# Side-chain replacements in a minibinder for a DUF4398 protein

The target was a bacterial DUF4398 domain-containing protein.

Target sequence: MVKISTLGLLGRGAFLASLLSLAACAQMVTPTPAQVTNNAIAVQEGRAHIFSLSPQVKPAELVPAQRALAAARAADARGDYLYADRQTQLAKLLLDNVQARLDGAPGRAEEQQLKRQIREEQQRVAELQQKVAATRKQLGDTTP

Starting binder sequence: SKEFEKKKKEANKESKKLIKKVVEDEKIELSDDQQKFYKKLSDEDYIDLGAILRLLIEVHKKSKNPKYKKLLLKKFKEMLEIIEEEQ

Computed backbone of the complex, before any changes:
Amino acid sequence: MVKISTLGLLGRGAFLASLLSLAACAQMVTPTPAQVTNNAIAVQEGRAHIFSLSPQVKPAELVPAQRALAAARAADARGDYLYADRQTQLAKLLLDNVQARLDGAPGRAEEQQLKRQIREEQQRVAELQQKVAATRKQLGDTTP
Amino acid sequence: SKEFEKKKKEANKESKKLIKKVVEDEKIELSDDQQKFYKKLSDEDYIDLGAILRLLIEVHKKSKNPKYKKLLLKKFKEMLEIIEEEQ
Repeated sequence: MVKISTLGLLGRGAFLASLLSLAACAQMVTPTPAQVTNNAIAVQEGRAHIFSLSPQVKPAELVPAQRALAAARAADARGDYLYADRQTQLAKLLLDNVQARLDGAPGRAEEQQLKRQIREEQQRVAELQQKVAATRKQLGDTTP
Repeated sequence: SKEFEKKKKEANKESKKLIKKVVEDEKIELSDDQQKFYKKLSDEDYIDLGAILRLLIEVHKKSKNPKYKKLLLKKFKEMLEIIEEEQ
């Protein structure tokens, strides 16, 4: 009864991993997943607005980020927090790219790196959309 | 950390106070959705950084007073720093 449980109980470092889960909940006011998503979207919406005030930023430069943020808001409204997070991360990268351009010559190397990261995140968004569609199709299909 | 939570509470309080002052002074019209959050700003214990960020920007868009617009952007940037530090 206790032979394995003594070592298994000490090997319940999974309980210590559960205590690490308590650290994830240690905030005095712990935001819900919806609040976390809303905060992240609002941050990038605010950045986009601040950029729109700069005479060095053309409105067209902000359209891709604004489109991603609109998609993030729509996903948040339907409870698709993973897709909302991905679209928010895409918006962040797009706005980071605008910032890198504004930084001048030192920012050009960063801009090229961000363009690669933007492409990668766009790929992840497309793959997530395909996964959702495949799952819905599987759930909607009947097997004979 | 206790010091970070105090910093967050103070920034929250200052942002609420600024939003209320600007909205009242300029008679800014808020959407029904934002009016709901605006009413909660009188609650000292209410903390929703995302809602406050949205209100700071929306009030900035509608403000016509250059001094208020400058203060609103300053508070928005301070709140961004806090949210990034909370990561």

All structures and outcomes here were computed rather than measured, with each effect judged by comparing the scores of predicted interfaces.

## Helix 4 and the loop before helix 3

The first step combined L73E and L80I in the binder's helix 4, and the result scored far above the starting design. L73 had rested against target L53, which the glutamate only grazed, while position 80 moved from target V43 to G46. The pose shifted too: binder I83 gained target N39, binder E84 reached V43, and binder F76 left G46. The helix may have found a better seat, but neither replacement could be credited alone. Both were carried forward as the current lead.

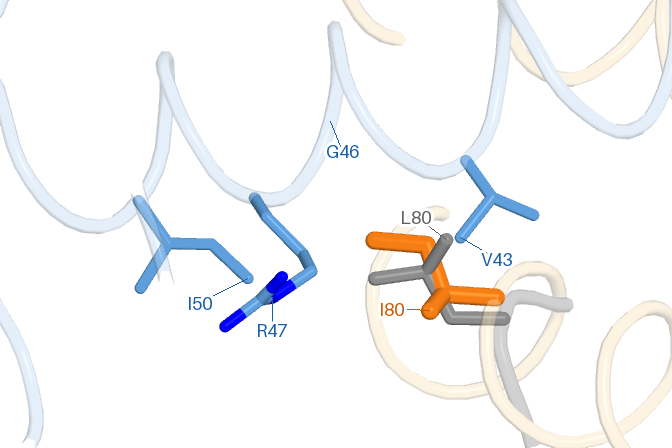
L80I with target V43, G46, R47 and I50, the old binder laid onto the new pose; the old side chain is gray, the new one orange and the target's residues blue. The close-ups each come from a single predicted structure, whose polar contacts are dashed; some don't hold up in repeat predictions, and the text doesn't count them.

D48Q, in the binder's loop before helix 3, was far inferior to the current lead by the score. The aspartate had made only glancing contact with target Q35, N38 and N39, yet the glutamine variant could not be placed reliably on the target. Those light contacts did not explain the drop, although aspartates often stabilize the start of a helix. D48 stayed.

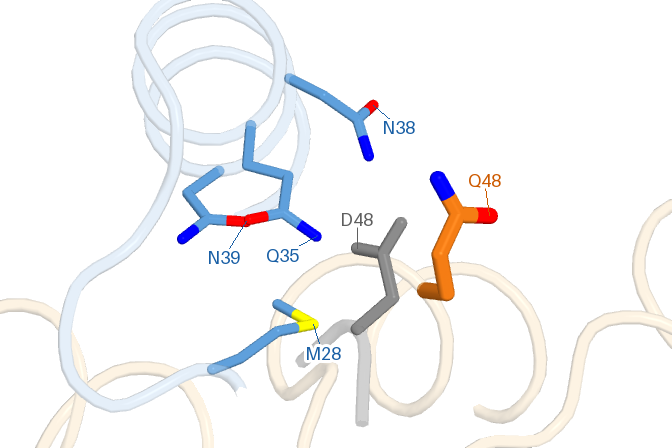
D48Q, laid onto the earlier design's pose, with target M28, Q35, N38 and N39.

## Along helix 3

With I57N in helix 3, the binder was predicted to bind much more weakly, so isoleucine was retained. Both side chains lay against target G46 and H49, but the pose moved. Binder H60 and F76 lost packing with target H49, and binder K77 left I50, despite new helix 4 contacts with target V43 and G46. Glycine leaves a shallow hollow in a helix surface, which a nonpolar side chain probably covered better than an amide.

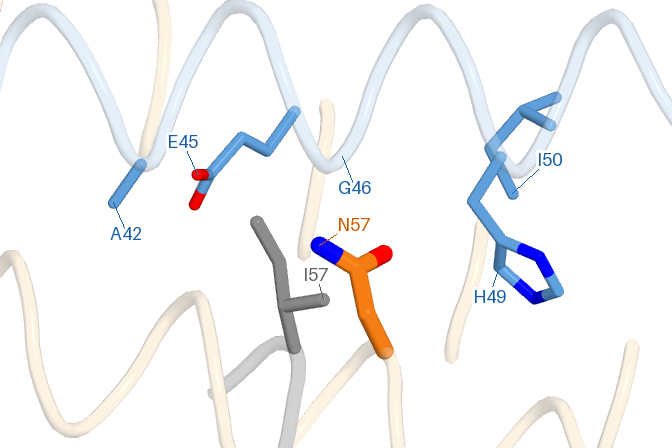
I57N beside target A42, E45, G46, H49 and I50.

A51N, near the start of the same helix, scored above the current lead and was carried forward. Alanine had scarcely reached target N38, whereas asparagine formed a hydrogen bond with it. An amide can both donate and accept hydrogen bonds, making it a natural partner for another amide, and this pairing was the likely source of the gain.

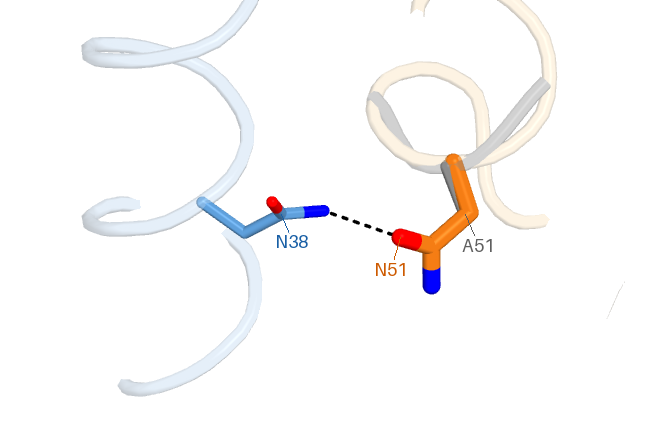
A51N next to target N38.

## The target-facing side of helix 4

The next step, I83Y in helix 4, scored far below the current lead and was dropped. Tyrosine kept the isoleucine's contacts with target N39 and V43, but neighboring binder E84 lost its hold on V43. The rigid ring may have been too bulky to let this end of the helix settle against the target.

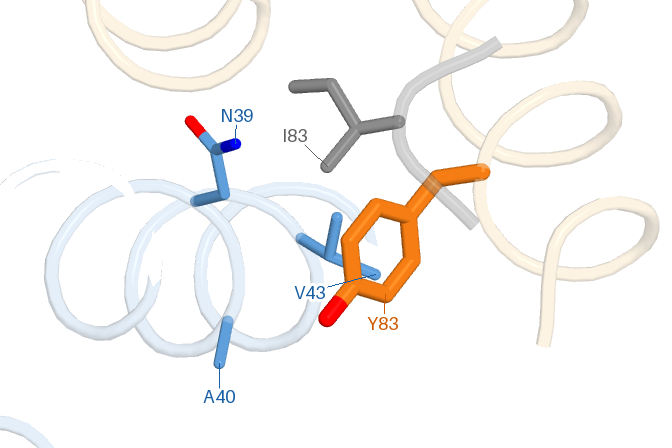
I83Y with target N39, A40 and V43.

Shortening a helix 4 side chain with I80V left the score about level. Valine touched target V43 instead of G46. Binder F76 moved from target H49 toward V43 and G46, while binder H60 lost target L53 and binder K77 lost I50. The gains and losses apparently balanced, and I80 remained.

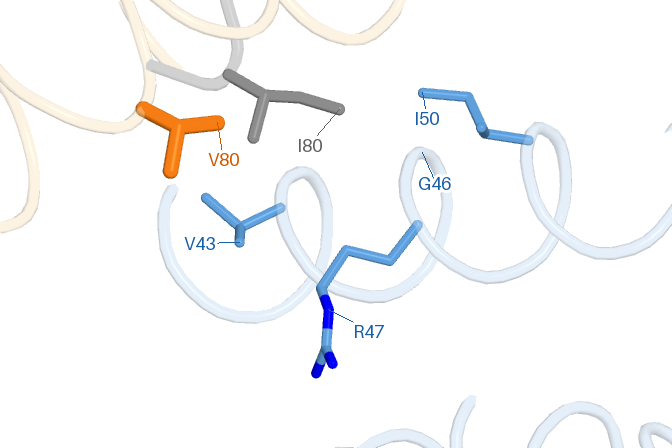
I80V among target V43, G46, R47 and I50.

E86I, near the binder's C-terminus, made no real difference to the score and was not adopted. Both side chains leaned on P31 in a target loop, and binder Q87 gained a hydrogen bond to the backbone of target V36. The carbon stem of glutamate perhaps already offered the proline enough nonpolar surface.

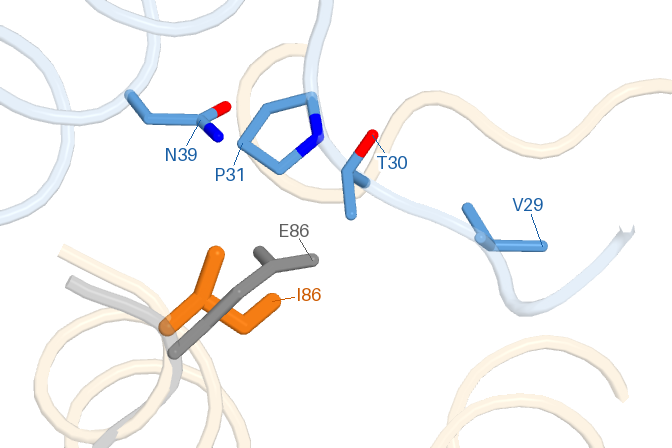
E86I near target V29, T30, P31 and N39.

Together, I80L and E81K in helix 4 were far inferior by the score, and neither was kept. Binder I80 had covered target G46, E81 had lacked a consistent partner, and the variant gave no trustworthy pose. Position 80 may prefer a side chain branched close to the backbone, as isoleucine and valine are, but the charge reversal at 81 could also have been responsible.

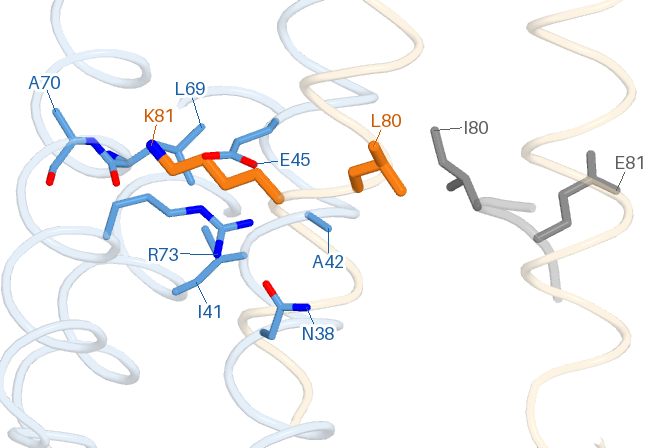
I80L and E81K, laid onto the earlier design's pose, with target N38, I41, A42, E45, L69, A70 and R73.

The variant with F76I in helix 4 was predicted to bind more tightly and became the current lead. Phenylalanine had spanned target H49 and I50, while isoleucine met only I50. Elsewhere, binder D48 gained a hydrogen bond to target Q35, binder I57 reached E45, and binder E73 settled against target L53. Removing the ring plausibly let the surrounding surfaces fit more closely, even though position 76 itself touched less.

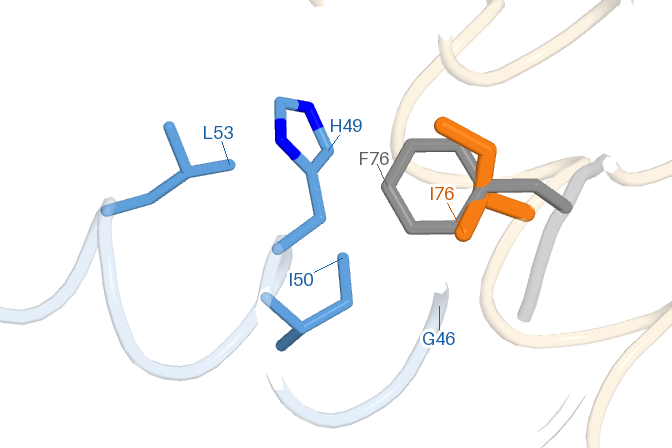
F76I facing target G46, H49, I50 and L53.

## The center of the interface and helix 1

Pairing N51K with L53A in helix 3 gave a design that scored far below the current lead and was set aside. Lysine gave up the hydrogen bond to target N38. Binder L53 had covered target A42 and V43, but alanine only brushed A42. Binder R54 gained a salt bridge to target E45, while the hydrogen bonds from binder K8 to the target's V29 backbone and from binder D48 to Q35 disappeared. Losing the amide pairing, the nonpolar cover or both could have caused the fall.

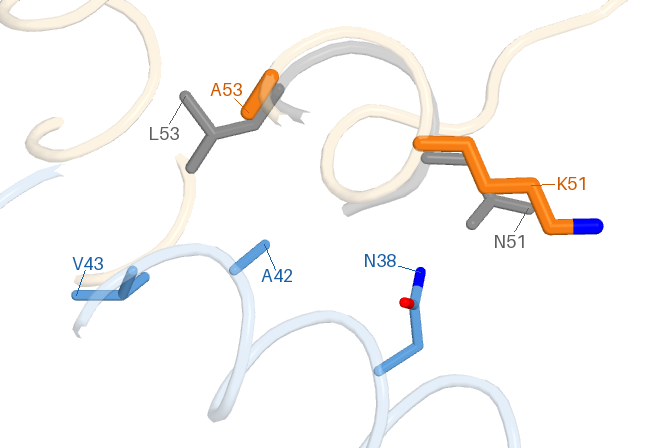
L53A and N51K with target N38, A42 and V43.

I83M in helix 4 scored on a par with the current lead, which stayed as it was. Methionine met target N39 and V43 just as isoleucine had, suggesting that a flexible nonpolar chain fitted where tyrosine had not. Binder K8 and D48 lost their links to target V29 and Q35 here as well, so those links seemed dispensable.

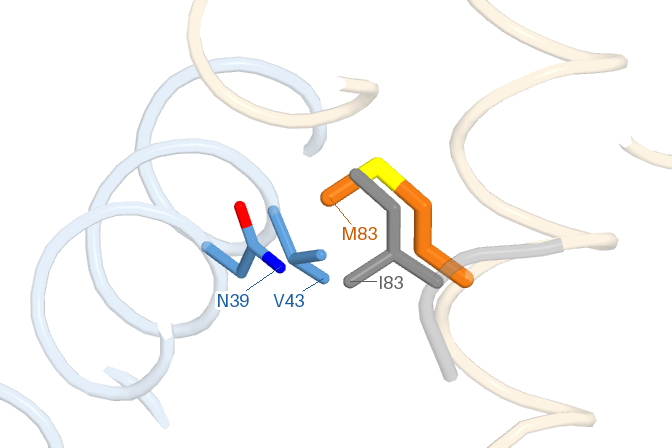
I83M against target N39 and V43.

A step combining E5Q in helix 1 with R54K in helix 3 left predicted binding essentially unchanged. Binder E5 had only skimmed target M28 and V29, whereas glutamine lay against M28 and hydrogen-bonded to the V29 backbone. Lysine, like the arginine before it, held a positive charge against target R73, so any repulsion presumably persisted. Neither replacement was carried forward.

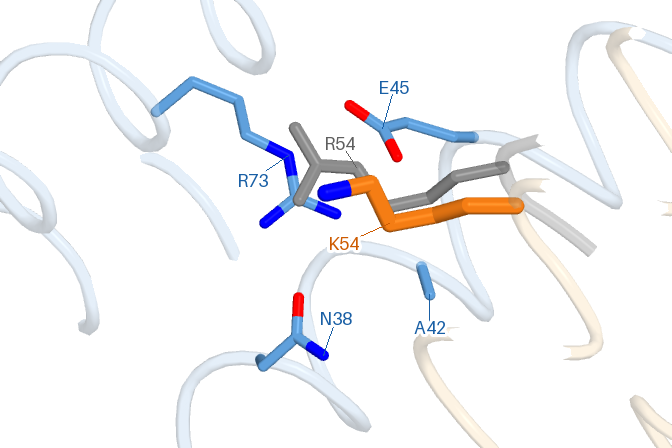
R54K with target N38, A42, E45 and R73.

With I57Y in helix 3 and I83F in helix 4, the design was predicted to bind far more weakly, and both isoleucines stayed. Y57 kept the contacts with target E45, G46 and H49 and added a hydrogen bond to E45, while F83 still met N39 and V43. Binder K8 and D48 lost their partners, but that had been harmless with I83M. Ring bulk was a plausible cause, consistent with I83Y, although this step could not separate the two positions.

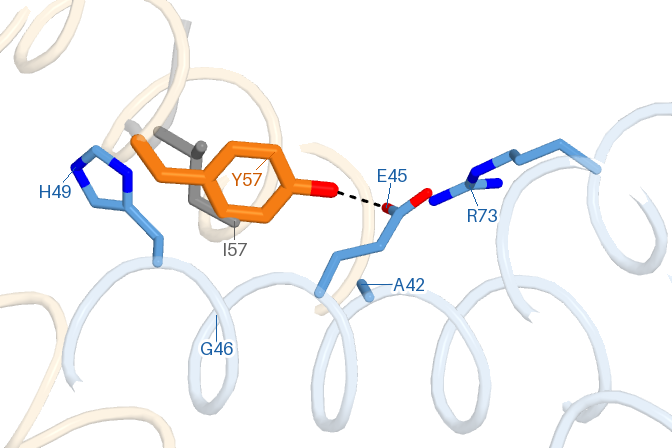
I57Y with target A42, E45, G46, H49 and R73.

## The charged rim and the patch around target V43

E84D in helix 4 scored about the same as the current lead and was not kept. Glutamate had rested on target V43, and aspartate, one carbon shorter, hardly reached it. This contact appeared to matter little, which suggested that its loss alone had not caused the drop with I83Y.

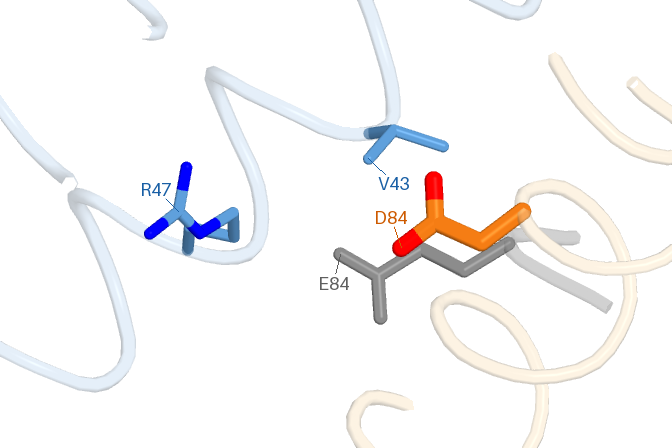
E84D near target V43 and R47.

The score also held steady for I47Q in the binder's loop together with E86H in helix 4. I47 had lightly touched target V29 and Q35, and E86 had lain against P31, but neither new side chain found a lasting partner. Binder H60 gained packing with target H49, while binder K8 and D48 lost their contacts. Both replaced positions looked peripheral, and the current lead was unchanged.

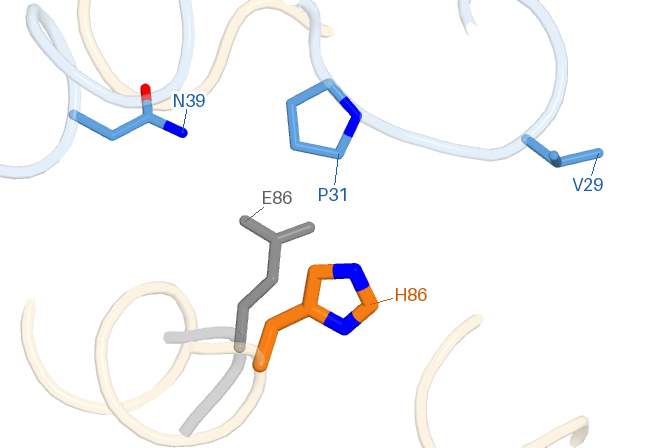
E86H with target V29, P31 and N39.

Reversing a charge in helix 3 with R54D was inferior by the score, so arginine stayed. Aspartate turned the like-charge contact with target R73 into a salt bridge, but it lost the packing there and sat close to the negative target E45. With opposite target charges nearby, the replacement probably traded one repulsion for another while giving up the long side chain that arginine and lysine share.

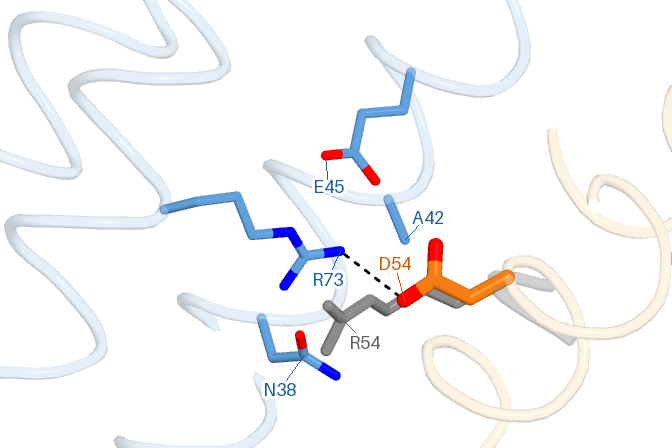
R54D among target N38, A42, E45 and R73.

K77E, a charge reversal in helix 4, was neither superior nor inferior by the score and was not adopted. Glutamate lay against target I50 as lysine had, and binder Q87 picked up target A40. The contact with I50 likely depended on the carbon portion of the side chain, leaving the charge free to vary.

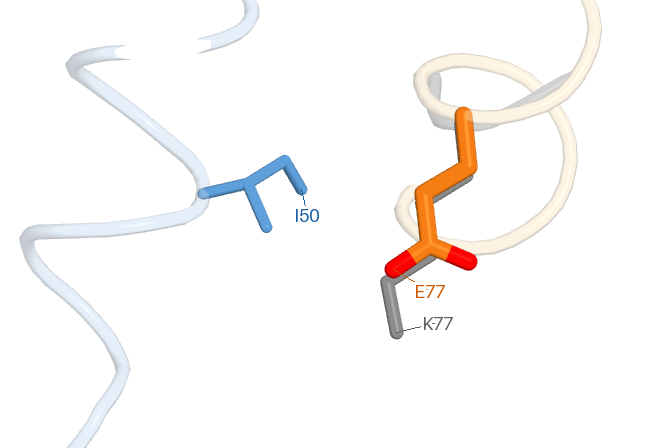
K77E beside target I50.

The I83L variant was predicted to bind about as tightly as the current lead, and I83 was retained. Leucine preserved the helix 4 contacts with target N39 and V43, and binder Q87 gained target A40. As with methionine, a nonpolar side chain of similar size seemed sufficient, whatever its branching.

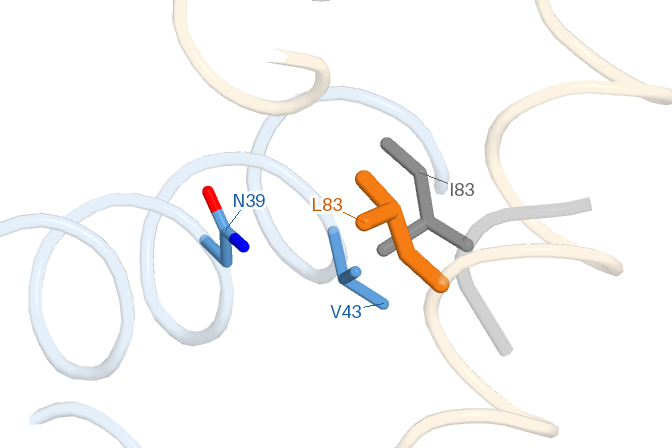
I83L with target N39 and V43.

## What this target wants from a binder

The best design overall carried A51N, L73E, F76I and L80I. It scored far above the start, and its interface was predicted with confidence.

Final binder sequence: SKEFEKKKKEANKESKKLIKKVVEDEKIELSDDQQKFYKKLSDEDYIDLGNILRLLIEVHKKSKNPKYKKLLEKKIKEMIEIIEEEQ

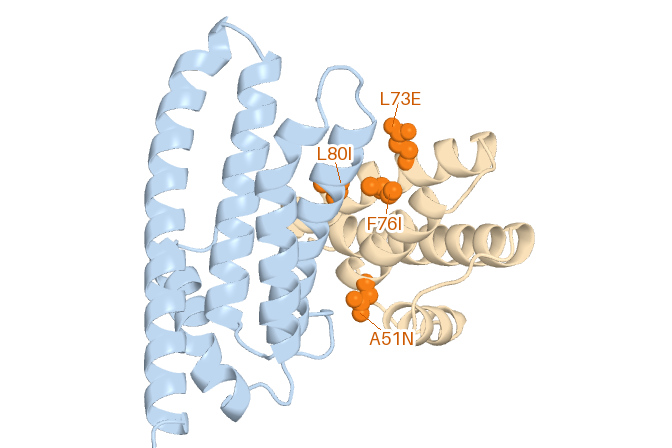
The whole final complex, with the target pale blue, the binder pale orange and the side chains that differ from the start as orange spheres.

The predictions favored medium-sized nonpolar side chains along the target's helical face from A42 to I50. On the binder, that meant I57 over target G46 and H49, isoleucine rather than phenylalanine at 76 against I50, isoleucine or valine at 80, and isoleucine, leucine or methionine at 83 against N39 and V43. Binder L53, over target A42 and V43, and binder E73, against target L53, belonged to the favored arrangement, though neither was tested alone.

At the polar end, the predictions favored asparagine at binder position 51 to pair with target N38, aspartate at 48 near Q35, and arginine or lysine at 54 despite the nearby target R73. Binder positions 5, 47, 77, 84 and 86 tolerated the replacements tried.

The scores argued against asparagine at binder position 57, glutamine at 48, aspartate at 54 and aromatic bulk at 76, 83 and possibly 57. An added hydrogen bond or salt bridge did not reliably improve predicted binding, and the fit of the nonpolar side chains appeared to matter more.